# Designing a Minibinder Against a DUF5673 Domain-Containing Protein

The target was a DUF5673 domain-containing protein from Eubacteriales.

Target sequence: MNPRIKRIFNGIIAILTVGMILKVSYELKWIDIFLGILKIETKDKSVQKISFKTLSFVSKADHEIDFLIEMKSMGWHFLKHYGRGMIFEKEGYEILISKRTYFNKYAFYEVTTKEIFDVI

Starting binder sequence: HPKEKLKEAKADLKVYTSNAVIHHILIFIVIAGLLDSYLAGNLDADLAKKYIIIFLLWEVFYNAVAGYLITDTIKEIKQLEKEVAEEEAKEKNN

All structures and binding effects described here were predicted by computation, not measured.

## The area around target Lys6 and Arg7

Trial 1 changed binder aspartate 12 to glutamine. In the first helix, Asp12 had rested against target Arg7 and formed a salt bridge with it. Predicted binding was unchanged, and the starting design remained the running best. Gln12 still touched Arg7, but the salt bridge disappeared, as did one from binder Glu8, suggesting that these charge pairs contributed little.

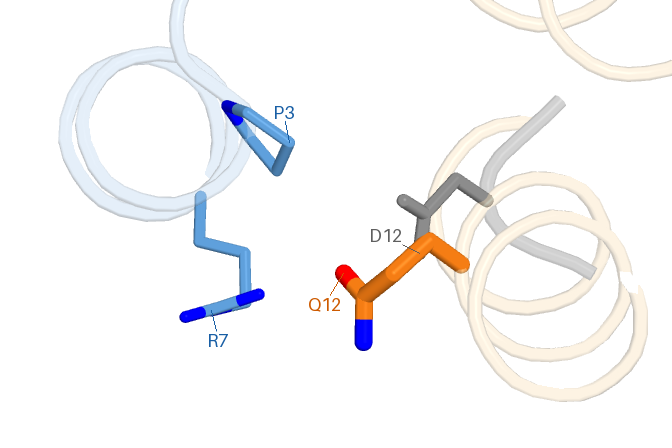
Aspartate 12 to glutamine beside target Pro3 and Arg7, with the old side chain gray, the new one orange and target residues blue. Each close-up shows one of several predicted models, with close polar atoms joined by dashes; the text counts only contacts that most of the models share.

Trial 2 changed leucine 69 to isoleucine in the binder's second helix, where Leu69 had contacted target Lys6, Phe9 and Asn10. The modelled interaction held steady, and the mutation was not kept. Ile69 reached the same partners, so the branching of the side chain apparently mattered little.

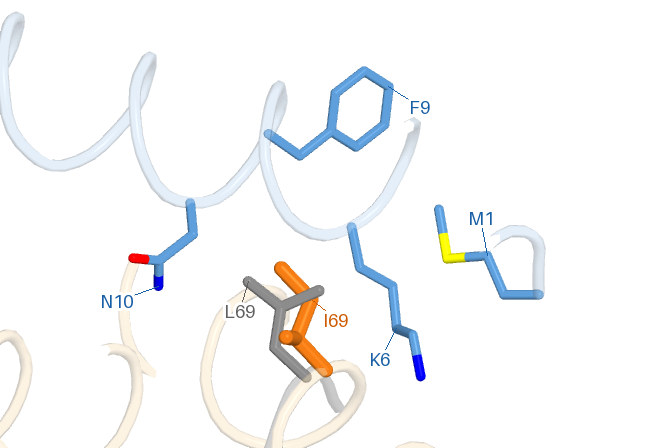
Leucine 69 to isoleucine, with target Met1, Lys6, Phe9 and Asn10.

## Along the target's helical surface

Trial 3 combined glutamate 8 to methionine with leucine 34 to lysine in the binder's first helix. Glu8 had formed a salt bridge with target Arg7, and Leu34 had lain against target Leu28. Predicted binding was reduced, and both mutations were dropped. Met8 only grazed Arg7, Lys34 hardly reached target Val24 and Leu28, and contacts with target Met20, Ile21 and Val24 were lost elsewhere. A charge beside this hydrophobic surface may have been unfavorable, although neither mutation was tested alone.

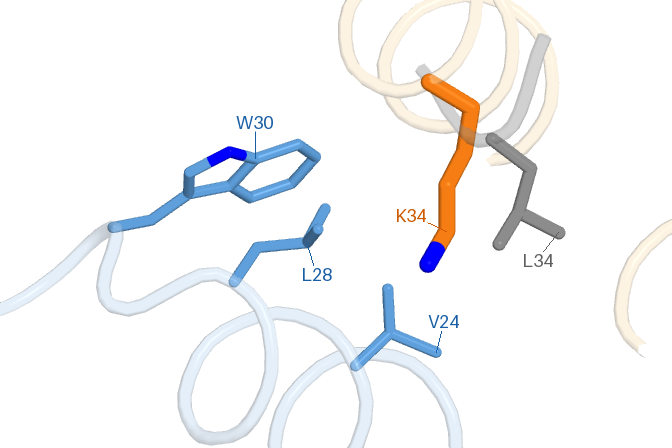
Leucine 34 to lysine, with target Val24, Leu28 and Trp30.

Trial 4 changed binder glycine 33 to proline and aspartate 72 to glutamate. Gly33, in the first helix, had scarcely met target Trp30. Asp72, in the second, had made a hydrogen bond to the backbone of target Met1 and a salt bridge with target Lys6. Expected affinity stayed about the same, so neither was retained. Pro33 settled against Trp30 and binder Asp36 engaged target Phe103, while Glu72 lost both polar interactions. The effects may have cancelled, or each may have been small.

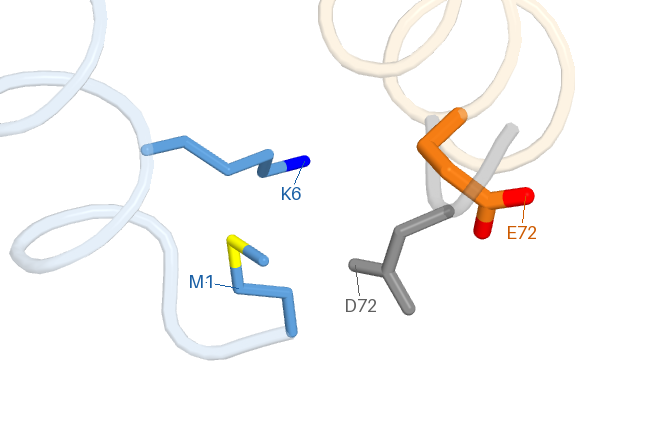
Aspartate 72 to glutamate, with target Met1 and Lys6.

Trial 5 changed phenylalanine 55 to leucine in the binder's second helix, where the ring had covered target Met20, Ile21 and Val24. There was no predicted gain or loss, and Phe55 stayed. Leu55 reached only Met20, which suggested that the ring's wider coverage was dispensable.

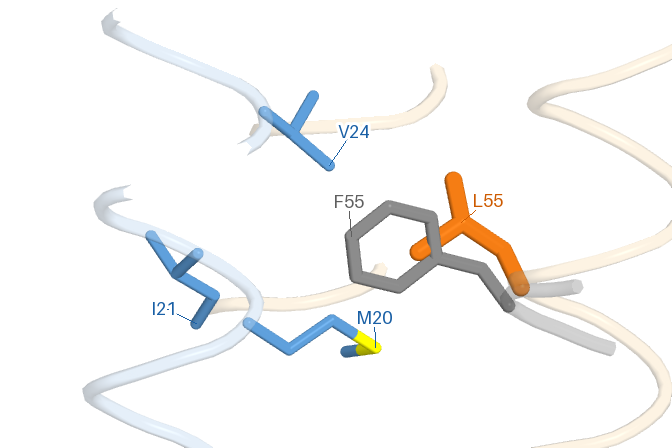
Phenylalanine 55 to leucine, with target Met20, Ile21 and Val24.

Trial 6 paired binder glycine 33 to valine with tryptophan 58 to tyrosine. Gly33 had only brushed target Trp30. Trp58, in the second helix, had contacted target Ile13, Leu16 and Met20 and hydrogen-bonded to target Thr17. Predicted binding was improved, and the double mutant became the running best.

Val33 nestled against target Trp30 and Phe103. Tyr58 lay against Leu16, Thr17 and Met20, kept the Thr17 hydrogen bond and added bonds to the target backbone at Ile13 and Thr17. Binder Asp36 and Asn42 also gained hydrogen bonds to the backbones of target Phe103 and Thr101, respectively. Either hydrophobic filling by valine or hydrogen bonding by tyrosine could have helped, and this trial could not separate them.

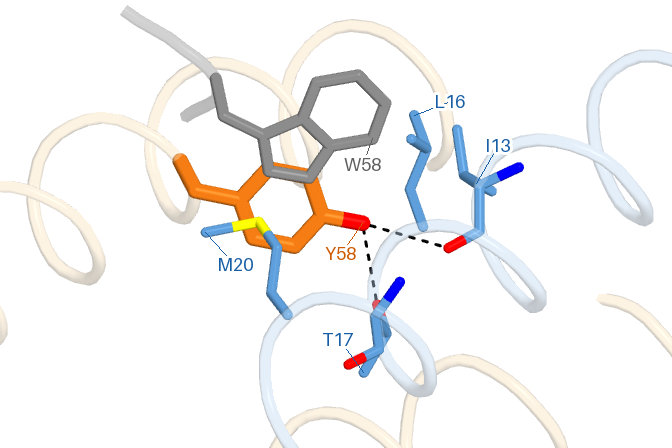
Tryptophan 58 to tyrosine, with target Ile13, Leu16, Thr17 and Met20.

Trial 7 changed isoleucine 27 to arginine in the binder's first helix, where Ile27 had made marginal contact with target Thr17. The result was a poorer predicted binder and was discarded. Arg27 found no lasting partner, while binder His23 lost its hold on Thr17 and binder Val30 parted from target Ile21. The long, charged side chain probably disturbed its neighbors along this largely nonpolar surface.

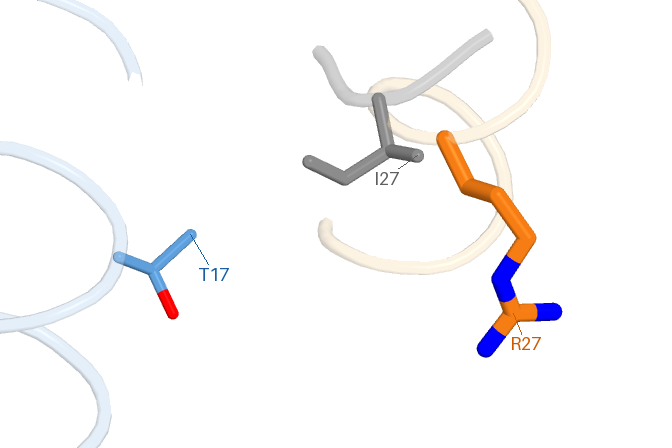
Isoleucine 27 to arginine, with target Thr17.

Trial 8 changed alanine 66 to phenylalanine in the binder's second helix. Ala66 had hardly reached target Ile13. The mutation was expected to enhance affinity and joined the running best. Phe66 lay against target Asn10 and Ile13, and binder Asn19 gained a hydrogen bond to Asn10. The ring likely filled space that a methyl group had left open, outweighing the contacts lost elsewhere.

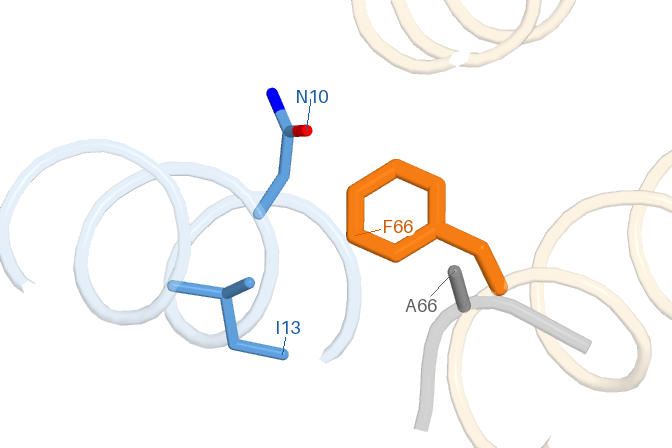
Alanine 66 to phenylalanine, with target Asn10 and Ile13.

## The binder's loop and flanking helices

Trial 9 changed leucine 43 to proline in the loop between the binder's helices. In the running best, Leu43 had touched target Arg84. The modelled interaction got stronger, and the mutation was carried forward. Pro43 rested on Arg100 in a target strand, and binder Tyr51 gained a hydrogen bond to target Lys23. Because proline restricts the backbone, it may have held the loop in a suitable shape.

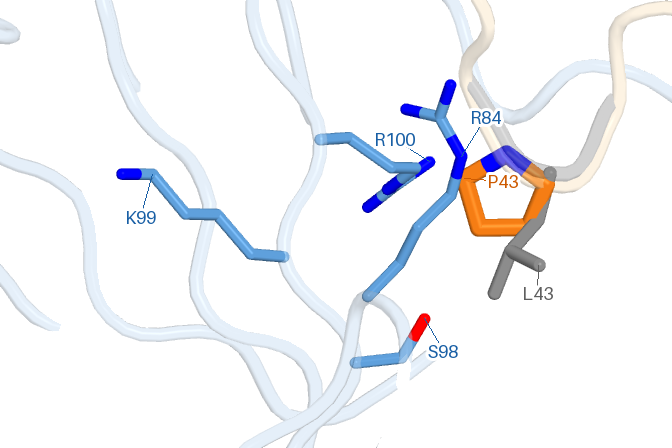
Leucine 43 to proline, with target Arg84, Ser98, Lys99 and Arg100.

Trial 10 returned binder tyrosine 58 to tryptophan. Tyr58 had contacted target Leu16, Thr17 and Met20, with hydrogen bonds to Thr17 and the backbone of target Ile13. Predicted binding was unchanged, so tyrosine stayed. Trp58 preserved the Leu16 and Met20 contacts and the Thr17 bond, and either aromatic residue seemed adequate. This pointed to Val33 as the likelier source of the predicted gain in trial 6, although the design had since changed elsewhere.

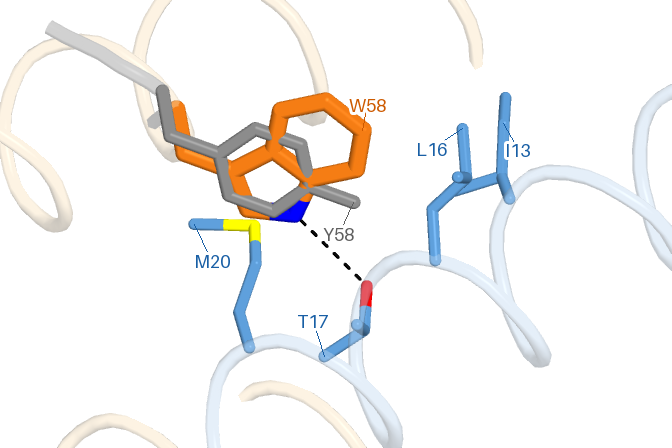
Tyrosine 58 to tryptophan, with target Ile13, Leu16, Thr17 and Met20.

Trial 11 changed binder aspartate 72 to glutamine. Asp72 had paired with target Lys6 and hydrogen-bonded to the backbone of target Met1. Expected affinity was similar, and the running best stood. Gln72 lost both interactions and merely skimmed Lys6. Like trial 4, this suggested that they added little, perhaps because water competes for polar groups at an interface's edge.

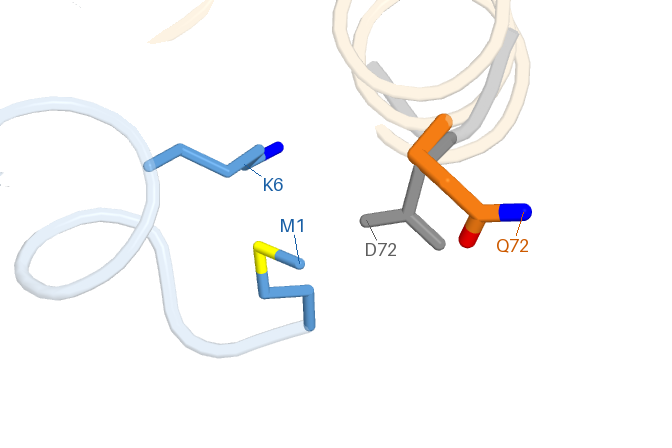
Aspartate 72 to glutamine, with target Met1 and Lys6.

Trial 12 combined binder alanine 40 to arginine with phenylalanine 66 to isoleucine. Ala40, at the end of the first helix, had lightly touched target Arg84 and Thr101, while Phe66 had covered target Asn10 and Ile13. The pair brought a predicted loss and was set aside. Arg40 contacted target Thr101, Phe103 and Asn104 and hydrogen-bonded to the Thr101 backbone. Ile66 retained only Ile13, and binder Asn19 lost its bond to Asn10. Removing the ring was a plausible cause, given trial 8, but a cost from arginine could not be excluded.

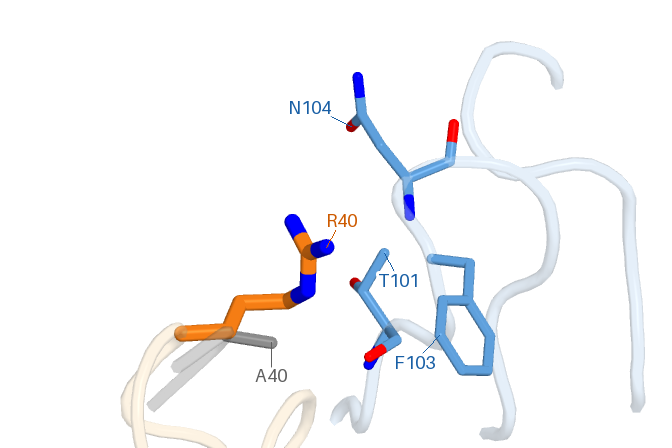
Alanine 40 to arginine, with target Thr101, Phe103 and Asn104.

Trial 13 changed binder asparagine 42 to alanine and tyrosine 58 to isoleucine. From the loop, Asn42 had touched target Arg100 and hydrogen-bonded to the backbone of target Thr101. Tyr58 had engaged target Ile13, Leu16, Thr17 and Met20. Predicted binding was greatly reduced, and neither mutation was kept.

Ala42 only grazed target Arg84 and Ile120, and Ile58 retained just Met20. Binder Pro43 and Phe66 also lost contact with target Arg100 and Asn10, respectively. Removing bulk and hydrogen bonds at two separate sites probably loosened the whole interface, but each mutation's share remained unknown.

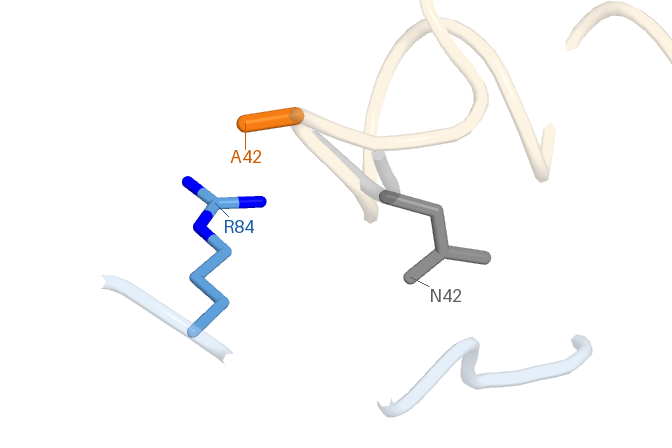
Asparagine 42 to alanine near target Arg84, with the old binder superimposed on the new pose.

## Contacts with target Ile21, Leu28 and Ile13

Trial 14 changed leucine 26 to alanine in the binder's first helix, where Leu26 had leaned on target Ile21. The modelled interaction was about as strong as before, and leucine was retained. Ala26 scarcely reached Ile21, and binder His23 lost its hydrogen bond to target Thr17. The contacts did not explain why these losses were tolerated.

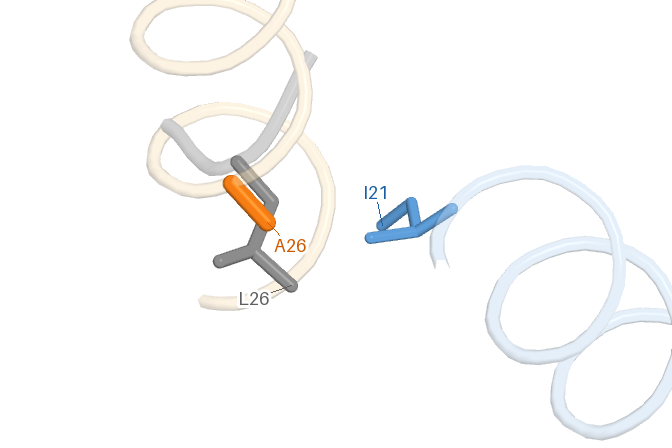
Leucine 26 to alanine, with target Ile21.

Trial 15 changed leucine 47 to isoleucine early in the binder's second helix. Leu47 had sat against target Leu28. No change in affinity was predicted, and the mutation was not adopted. Ile47 kept that contact, presumably because it offered a similar nonpolar surface.

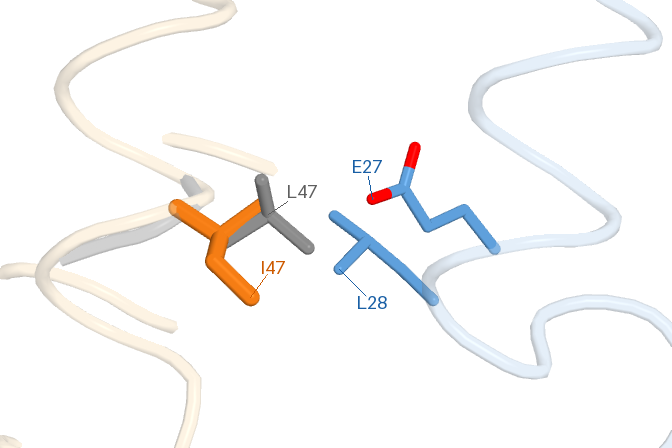
Leucine 47 to isoleucine, with target Glu27 and Leu28.

Trial 16 changed tyrosine 62 to phenylalanine in the same binder helix, where Tyr62 had touched target Ile13. The variant was a comparable predicted binder, leaving the running best in place. Phe62 also met Ile13, suggesting that the hydroxyl group was unnecessary.

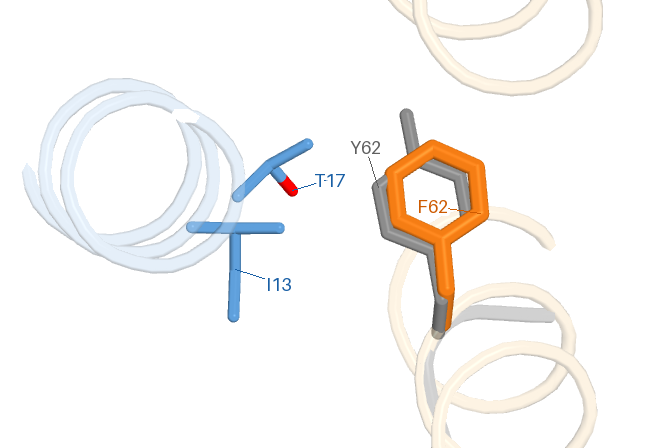
Tyrosine 62 to phenylalanine, with target Ile13 and Thr17.

## The interface as a whole

The best design emerged from trial 9 and carried glycine 33 to valine, leucine 43 to proline, tryptophan 58 to tyrosine and alanine 66 to phenylalanine. It was a far better predicted binder than the starting design, with a confidently modelled interface.

Final binder sequence: HPKEKLKEAKADLKVYTSNAVIHHILIFIVIAVLLDSYLAGNPDADLAKKYIIIFLLYEVFYNAVFGYLITDTIKEIKQLEKEVAEEEAKEKNN

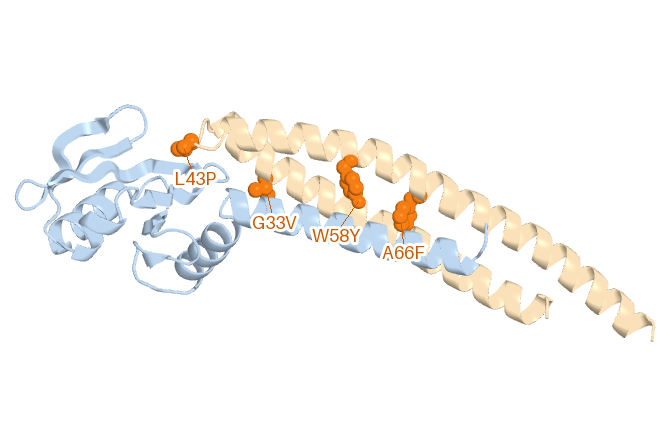
The final complex, with the target pale blue, the binder pale orange and side chains that differ from the start shown as orange spheres.

The predictions favored a binder that covered the target's hydrophobic helical surface and also reached the strand around target Arg100. Along the helix, they favored phenylalanine at binder position 66, against target Asn10 and Ile13, and either tyrosine or tryptophan at 58, able to hydrogen-bond to target Thr17. Toward the strand, they favored proline at binder position 43 and, on less direct evidence, a compact nonpolar valine at 33 and a hydrogen-bonding asparagine at 42.

Predicted binding depended little on the salt bridges from binder positions 12 and 72, and it tolerated individual nonpolar replacements at 26, 47, 55, 62 and 69. The predictions disfavored arginine at 27, methionine at 8 together with lysine at 34, and arginine at 40 together with isoleucine at 66. Above all, they argued against removing the binder's Asn42 and its aromatic residue at 58 together.